# Minibinder variants against a DUF1330 domain-containing protein

Target sequence: MSLYALNLFDLAENDLYLRYSRRSAQAVARHGGRVVALGRFAGDAGSDPGVAPRRVMILVEWPSREAFSAFLEDPENADLHPLREGGTQNYLWWTYERLEDLRPIFRGRRRGGL

Starting binder: SLTPVERKIRRIIIEDFQELLANPLVKPAVKAEVRRSIRILRENELSMQEQQLIFIRILAMVALQN

This is the structural model for those sequences.
């Protein structure tokens, strides 16, 4: 089952994320990951006070959880962690299972058995 | 005006983009965007954040072309 990894962060005022990006793109591709969306904060937010929007959004699709775990655990990528951490601020991420349709979310019964 | 760090980052990004233009695995539509991005980087005094967003965008486009 495909897995989405959603990444939300601000960029720091240095070159560390640039150095990270050069290597991480290849590392992501080696484990079958692909960037499926890149966004910049558009200025609109409808949320509670105290939750600040991050300025950058990257959505990565992995072919499986095992592929994502292998990417995270690859010892050849170990020196990428400090580059990402130093090149970003307010970093948040989490994962989602990709759904082909919404039937698993709806319990199916509200449509009169359709 | 650009800071010394901003000028260094711009140079590095443009050099990397020029390597993409020479890469036969990069599709023509992506190369067109790379050329446009080089012009934007050269013709404007972009902040470090703006330069890095251009860089990330191009890397994502290369990844998505498959």
């Amino acid at each position: 089952m495909s897995l989405y990894a959603l990444n939300l962060f601000d960029l720091a005022e240095n070159d560390l994320y640039l150095r990270y990006s050069r290597r991480s793109a290849q590392a992501v591709a080696r484990h079958g990951g692909r960037v499926v969306a890149l966004g910049r904060f558009a200025g609109d937010a409808g949320s509670d006070p105290g939750v600040a929007p991050r300025r950058v959004m990257i959505l990565v699709e992995w072919p499986s959880r095992e592929a994502f775990s292998a990417f995270l655990e690859d010892p050849e990528n170990a020196d990428l962690h400090p580059l990402r951490e130093g090149g970003t601020q307010n970093y948040l991420w989490w994962t989602y299972e990709r759904l082909e349709d919404l039937r698993p979310i709806f319990r199916g019964r509200r449509r009169g058995g359709l | 005006s650009l800071t010394p760090v901003e000028r260094k980052i711009r140079r590095i990004i443009i050099e990397d983009f020029q390597e993409l233009l020479a890469n036969p695995l990069v599709k023509p539509a992506v190369k067109a965007e790379v050329r446009r991005s080089i012009r934007i980087l050269r013709e404007n005094e972009l902040s470090m954040q703006e330069q890095q967003l251009i860089f990330i965008r191009i890397l994502a486009m290369v990844a998505l072309q498959n």

All structures, and every gain, loss or tie in binding, were computed rather than measured.

## The face against target L18 and R22

The first step was F55→W in binder helix 3, which our model suggested hindered recognition of the target. The phenylalanine had lain against target L18, S21 and R22, whereas the tryptophan variant could not be placed reliably. The larger ring may not have fitted there, and F55 stayed.

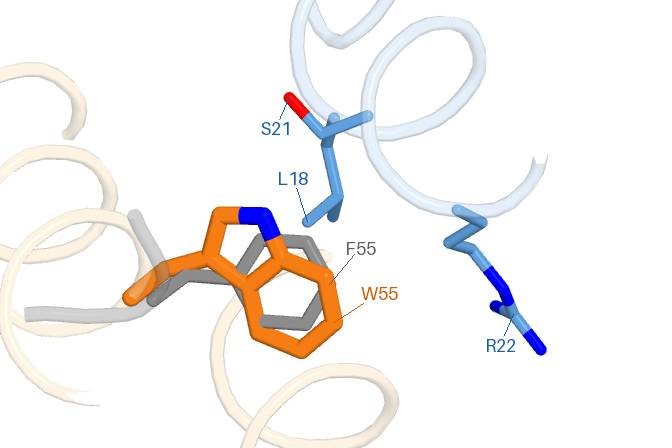
Binder F55→W beside target L18, S21 and R22, with the old side chain gray, the new one orange and target residues blue. In every panel, a dashed line is a polar contact in that particular model; only those that persist from model to model count as bonds in the text.

Following L59→H, one turn along the helix, the complex showed improved predicted binding, and this variant became the current lead. Leucine had rested on target S21, while histidine leaned on R22. An imidazole can sit well beside arginine, so it plausibly suited this polar spot.

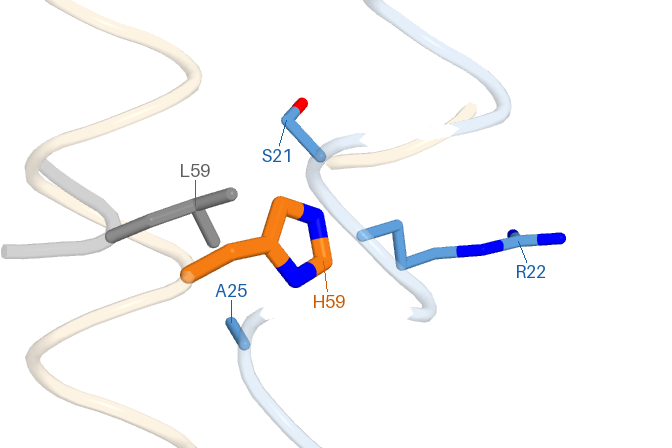
Binder L59→H with target S21, R22 and A25.

K8→G in helix 1 made modelled binding no different to speak of. The lysine had only grazed target D15, and glycine made no lasting contact. Despite the opposite charges, there was apparently little to lose, and the current lead kept K8.

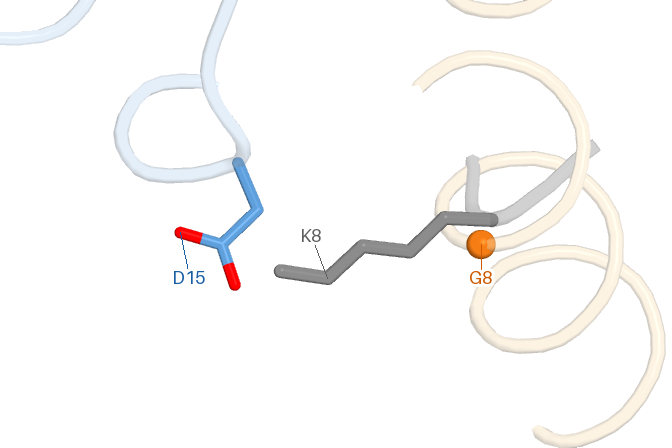
Binder K8→G near target D15.

After I13→N, also in helix 1, the binder was predicted to bind far more loosely. Isoleucine had made a hydrophobic contact with target L18, and the asparagine variant gave no trustworthy arrangement of the complex. A polar amide was probably a poor cover for that leucine, and I13 was retained.

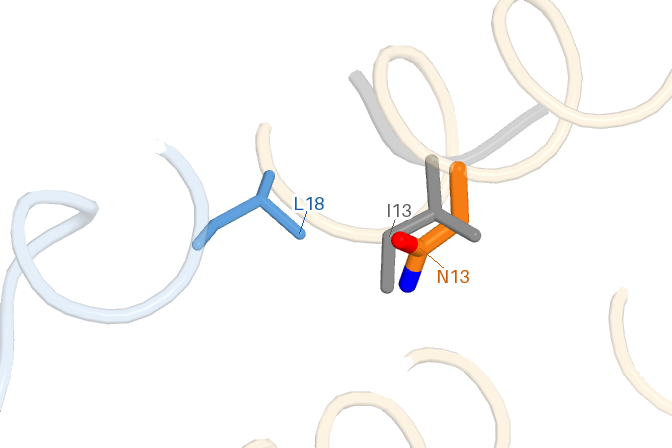
Binder I13→N facing target L18.

## Helix 3 along the target's strands and helix

L64→Q, placed near the end of helix 3 in the current lead, caused a large favorable shift in computed binding and was carried forward. Leucine had lain against target R34. Glutamine kept that contact, added packing against V35 and hydrogen-bonded to the V35 backbone, while binder A63 gained a contact with target Q26. An exposed stretch of strand backbone offers polar partners that an amide can use and leucine cannot, which likely contributed.

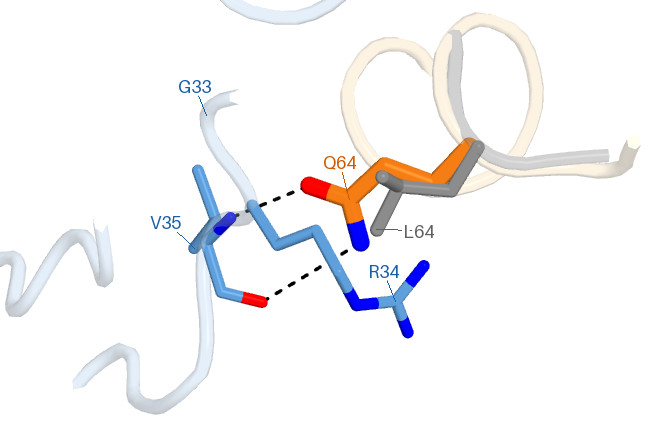
Binder L64→Q alongside target G33, R34 and V35.

Predicted affinity after H59→M was essentially unchanged, so histidine stayed. Methionine gave up the packing on target R22 and merely brushed S21, R22 and A25. Binder Q52 meanwhile traded its packing on target L18 for a hydrogen bond to that residue's backbone. Because methionine did about as well with so little contact, the R22 packing alone did not explain histidine's earlier advantage over leucine.

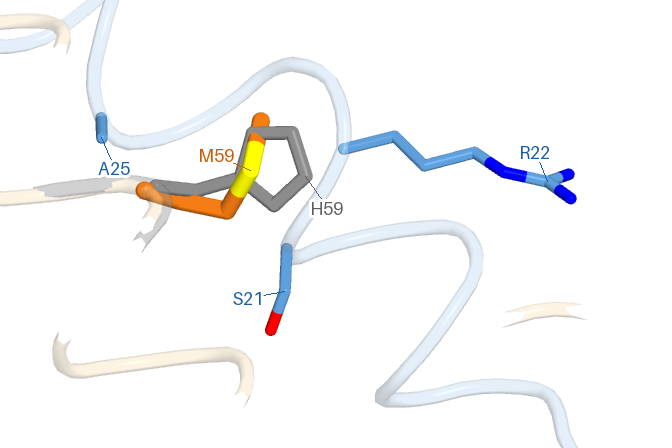
Binder H59→M with target S21, R22 and A25.

Our model suggested that the next mutation, R57→K, did not appreciably affect recognition. Both side chains only skimmed target L38, so exchanging one positive residue for another at this margin presumably changed little. R57 remained.

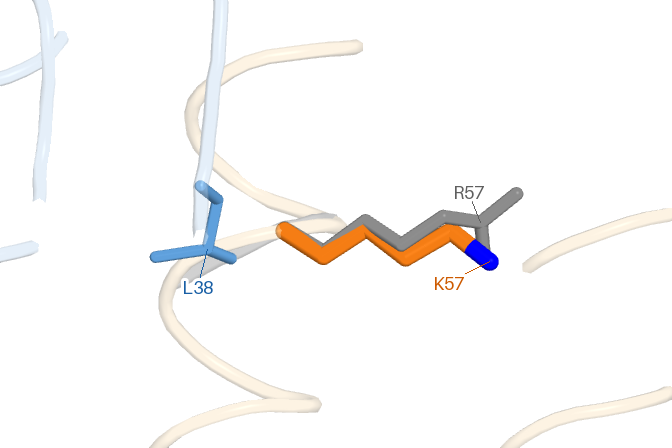
Binder R57→K near target L38.

Following Q64→D, the modelled complex showed impaired binding. Aspartate still touched target R34 but lost both the packing and the backbone hydrogen bond at V35, and binder A63 came away from target Q26. The side chain is shorter than glutamine's and, when charged, cannot donate a hydrogen bond, either of which could have mattered. The current lead kept Q64.

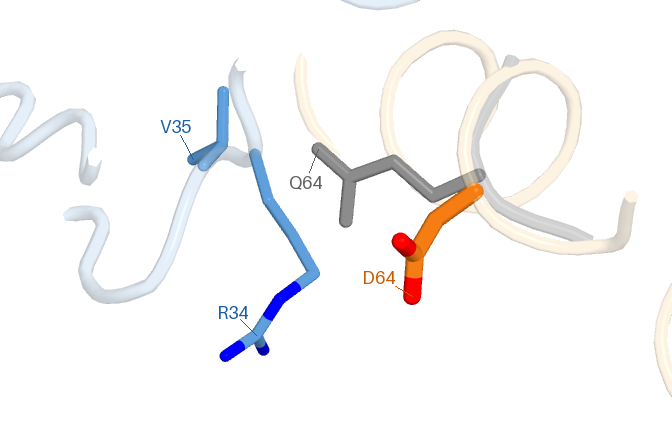
Binder Q64→D beside target R34 and V35.

A63→L made predicted binding much weaker and was dropped. Alanine had sat against A25 and Q26 on the target helix, and leucine reached A29 as well. Binder M48, Q52 and I56 also picked up interactions, but binder Q64 lost its packing on target V35. The extra bulk may have shifted helix 3 out of a better register, at a cost the new contacts did not repay.

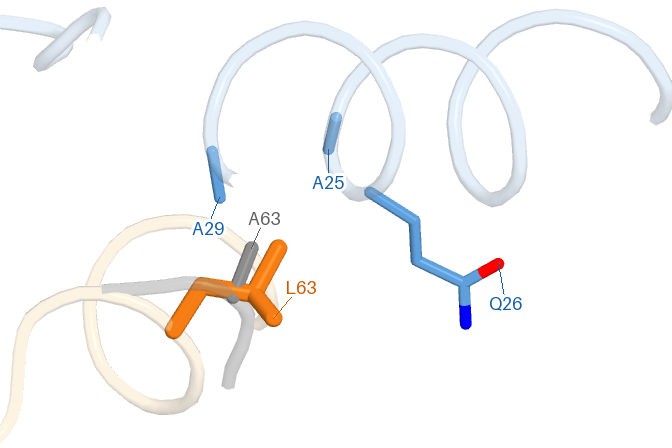
Binder A63→L against target A25, Q26 and A29.

After A63→M, the binder was expected to bind more loosely, and alanine again stayed. Methionine likewise added target A29 to the A25 and Q26 contacts, while binder Q52 switched from packing on target L18 to bonding with its backbone. A flexible, unbranched chain may have been easier to accommodate than leucine, yet still too large.

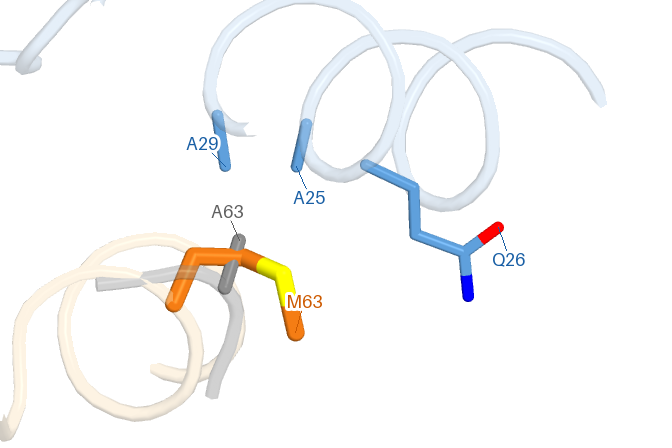
Binder A63→M against target A25, Q26 and A29.

E50→W, introduced early in helix 3 of the current lead, left computed binding about where it was and was not adopted. Glutamate had formed a salt bridge with target R40, and tryptophan lay against the same arginine. Either the aromatic contact made up for the lost charge pair, or this position contributed little in both forms.

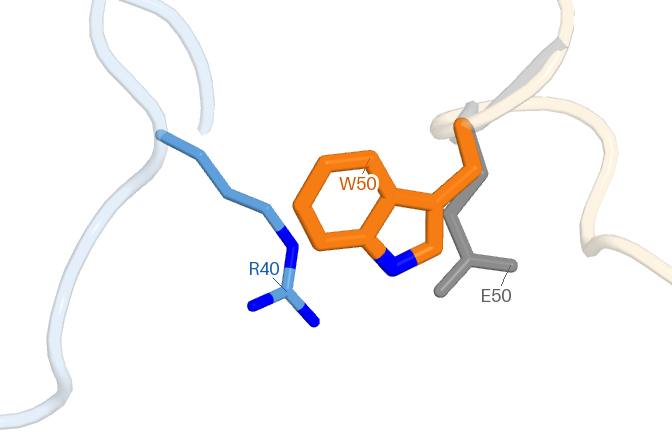
Binder E50→W next to target R40.

Predicted affinity after Q64→N was reduced, so glutamine was kept. Asparagine preserved the contact with target R34 and the hydrogen bond to the V35 backbone, but no longer packed against V35. Binder L53 also lost target L38, and binder A63 lost target Q26. With an amide one methylene shorter, the binder may have held the hydrogen bond only at the expense of its fit elsewhere.

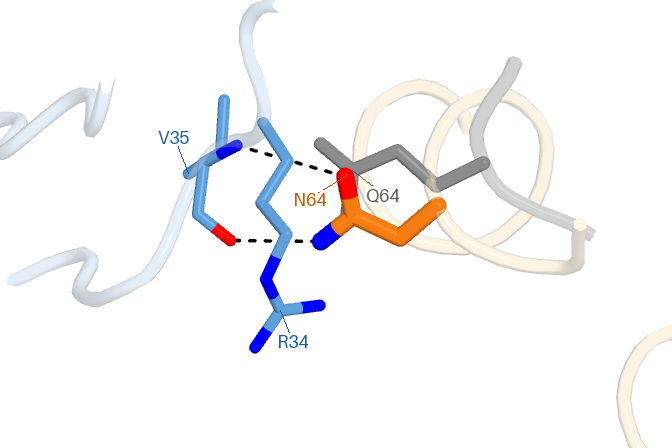
Binder Q64→N beside target R34 and V35.

## The two ends of helix 3

Our model suggested that Q52→W greatly hindered recognition, and the mutation was set aside. Glutamine had nestled against target L11 and L18, and tryptophan touched both plus Y17. Binder Q49 gained a hydrogen bond to the backbone of target R55, while farther along the helix A63 lost target Q26. The contacts did not readily explain so large a penalty, though the bulky indole may have tilted the helix.

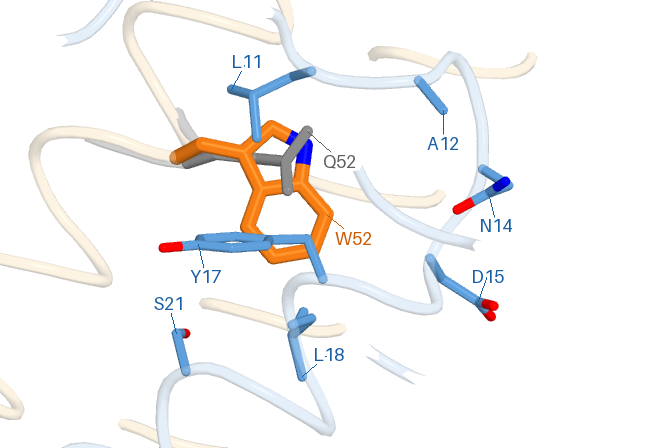
Binder Q52→W among target residues including L11, A12, Y17 and L18.

Following Q64→R, the complex showed severely impaired binding in the prediction, and Q64 stayed. Arginine still hydrogen-bonded to the backbone of target V35, but the packing on R34 and V35 was gone, as was the contact between binder A63 and target Q26. A long, positive side chain beside target R34 probably brought both repulsion and a poor fit. As with asparagine, the hydrogen bond alone appeared insufficient.

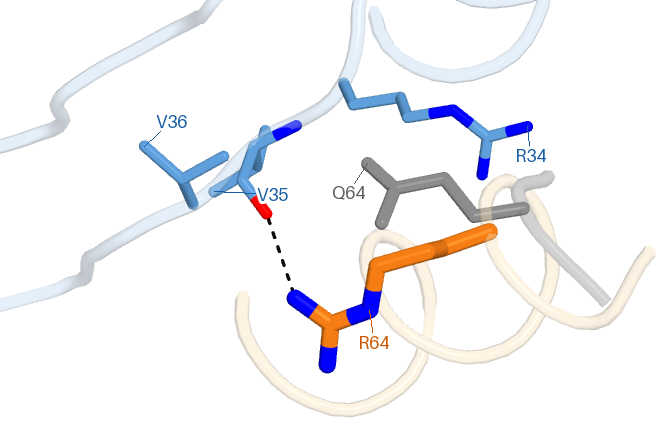
Binder Q64→R alongside target R34, V35 and V36.

A63→V made modelled binding weaker and was not retained. Valine, too, extended the contacts at target A25 and Q26 to A29. Binder I56 reached target I58, and binder Q52 exchanged its packing on target L18 for a backbone hydrogen bond. That even this modest enlargement fared worse suggested the two helices met too closely here for much more than a methyl group.

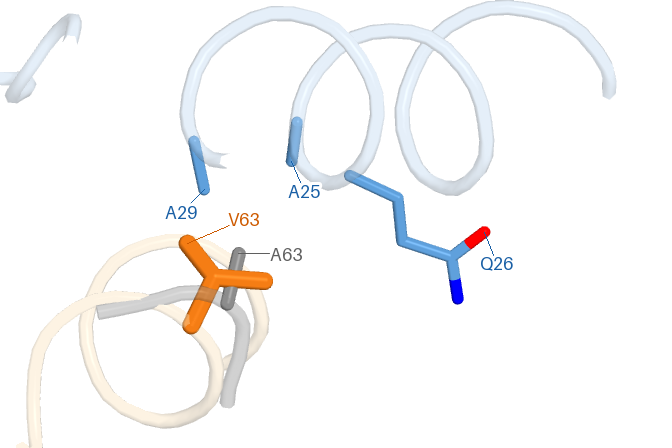
Binder A63→V against target A25, Q26 and A29.

After M48→S, at the start of helix 3, the binder was predicted to bind tighter, and this step supplied the new current lead. Methionine had rested on E13 in a target loop, whereas serine made only glancing contact with A12 and E13. Binder Q52 gained a hydrogen bond to the backbone of target A12. In helix 1, V5 met target E13, and I9 moved from target D15 and L18 to N14. Removing the long side chain may have let the loop settle against these other binder residues.

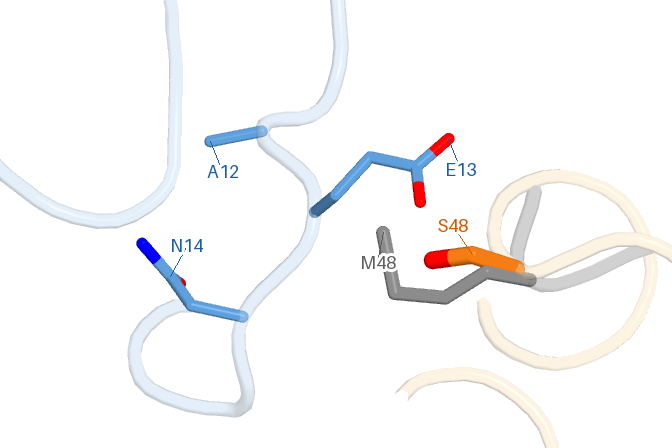
Binder M48→S by target A12, E13 and N14.

## The whole interface

The best variant in the series carried L59→H, L64→Q and M48→S. Its predicted binding was far better than the starting binder's, and its interface was modelled with confidence.

Final binder: SLTPVERKIRRIIIEDFQELLANPLVKPAVKAEVRRSIRILRENELSSQEQQLIFIRIHAMVAQQN

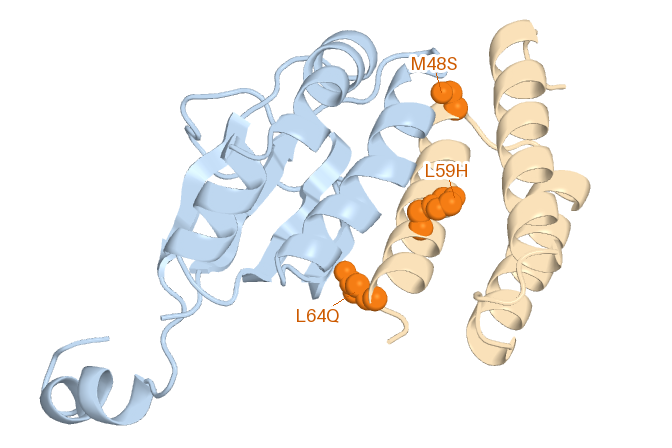
The final complex, with the target pale blue, the binder pale orange and the side chains that differ from the start as orange spheres.

The predictions favored a hydrophobic patch over target L18, supplied by binder I12, I13 and F55, with isoleucine preferred to asparagine at 13 and phenylalanine to tryptophan at 55. Binder L53, I56 and A60 extended the packing across target Y17, V35, L38, R40 and V56, and binder D16 formed a salt bridge with target R22, although these positions, like I12, were never varied.

Around that core, the models preferred glutamine at binder position 64, where it both packed against the target strand and bonded to the V35 backbone. They also favored alanine at binder position 63, a small serine at 48, glutamine over tryptophan at 52, and histidine or methionine over leucine at 59. Positions 8, 50 and 57 each tolerated the one mutation tried. The changes to avoid, by these predictions, were added bulk at 52, 55 or 63, a polar amide at 13, and a shorter, charged or purely hydrophobic side chain at 64.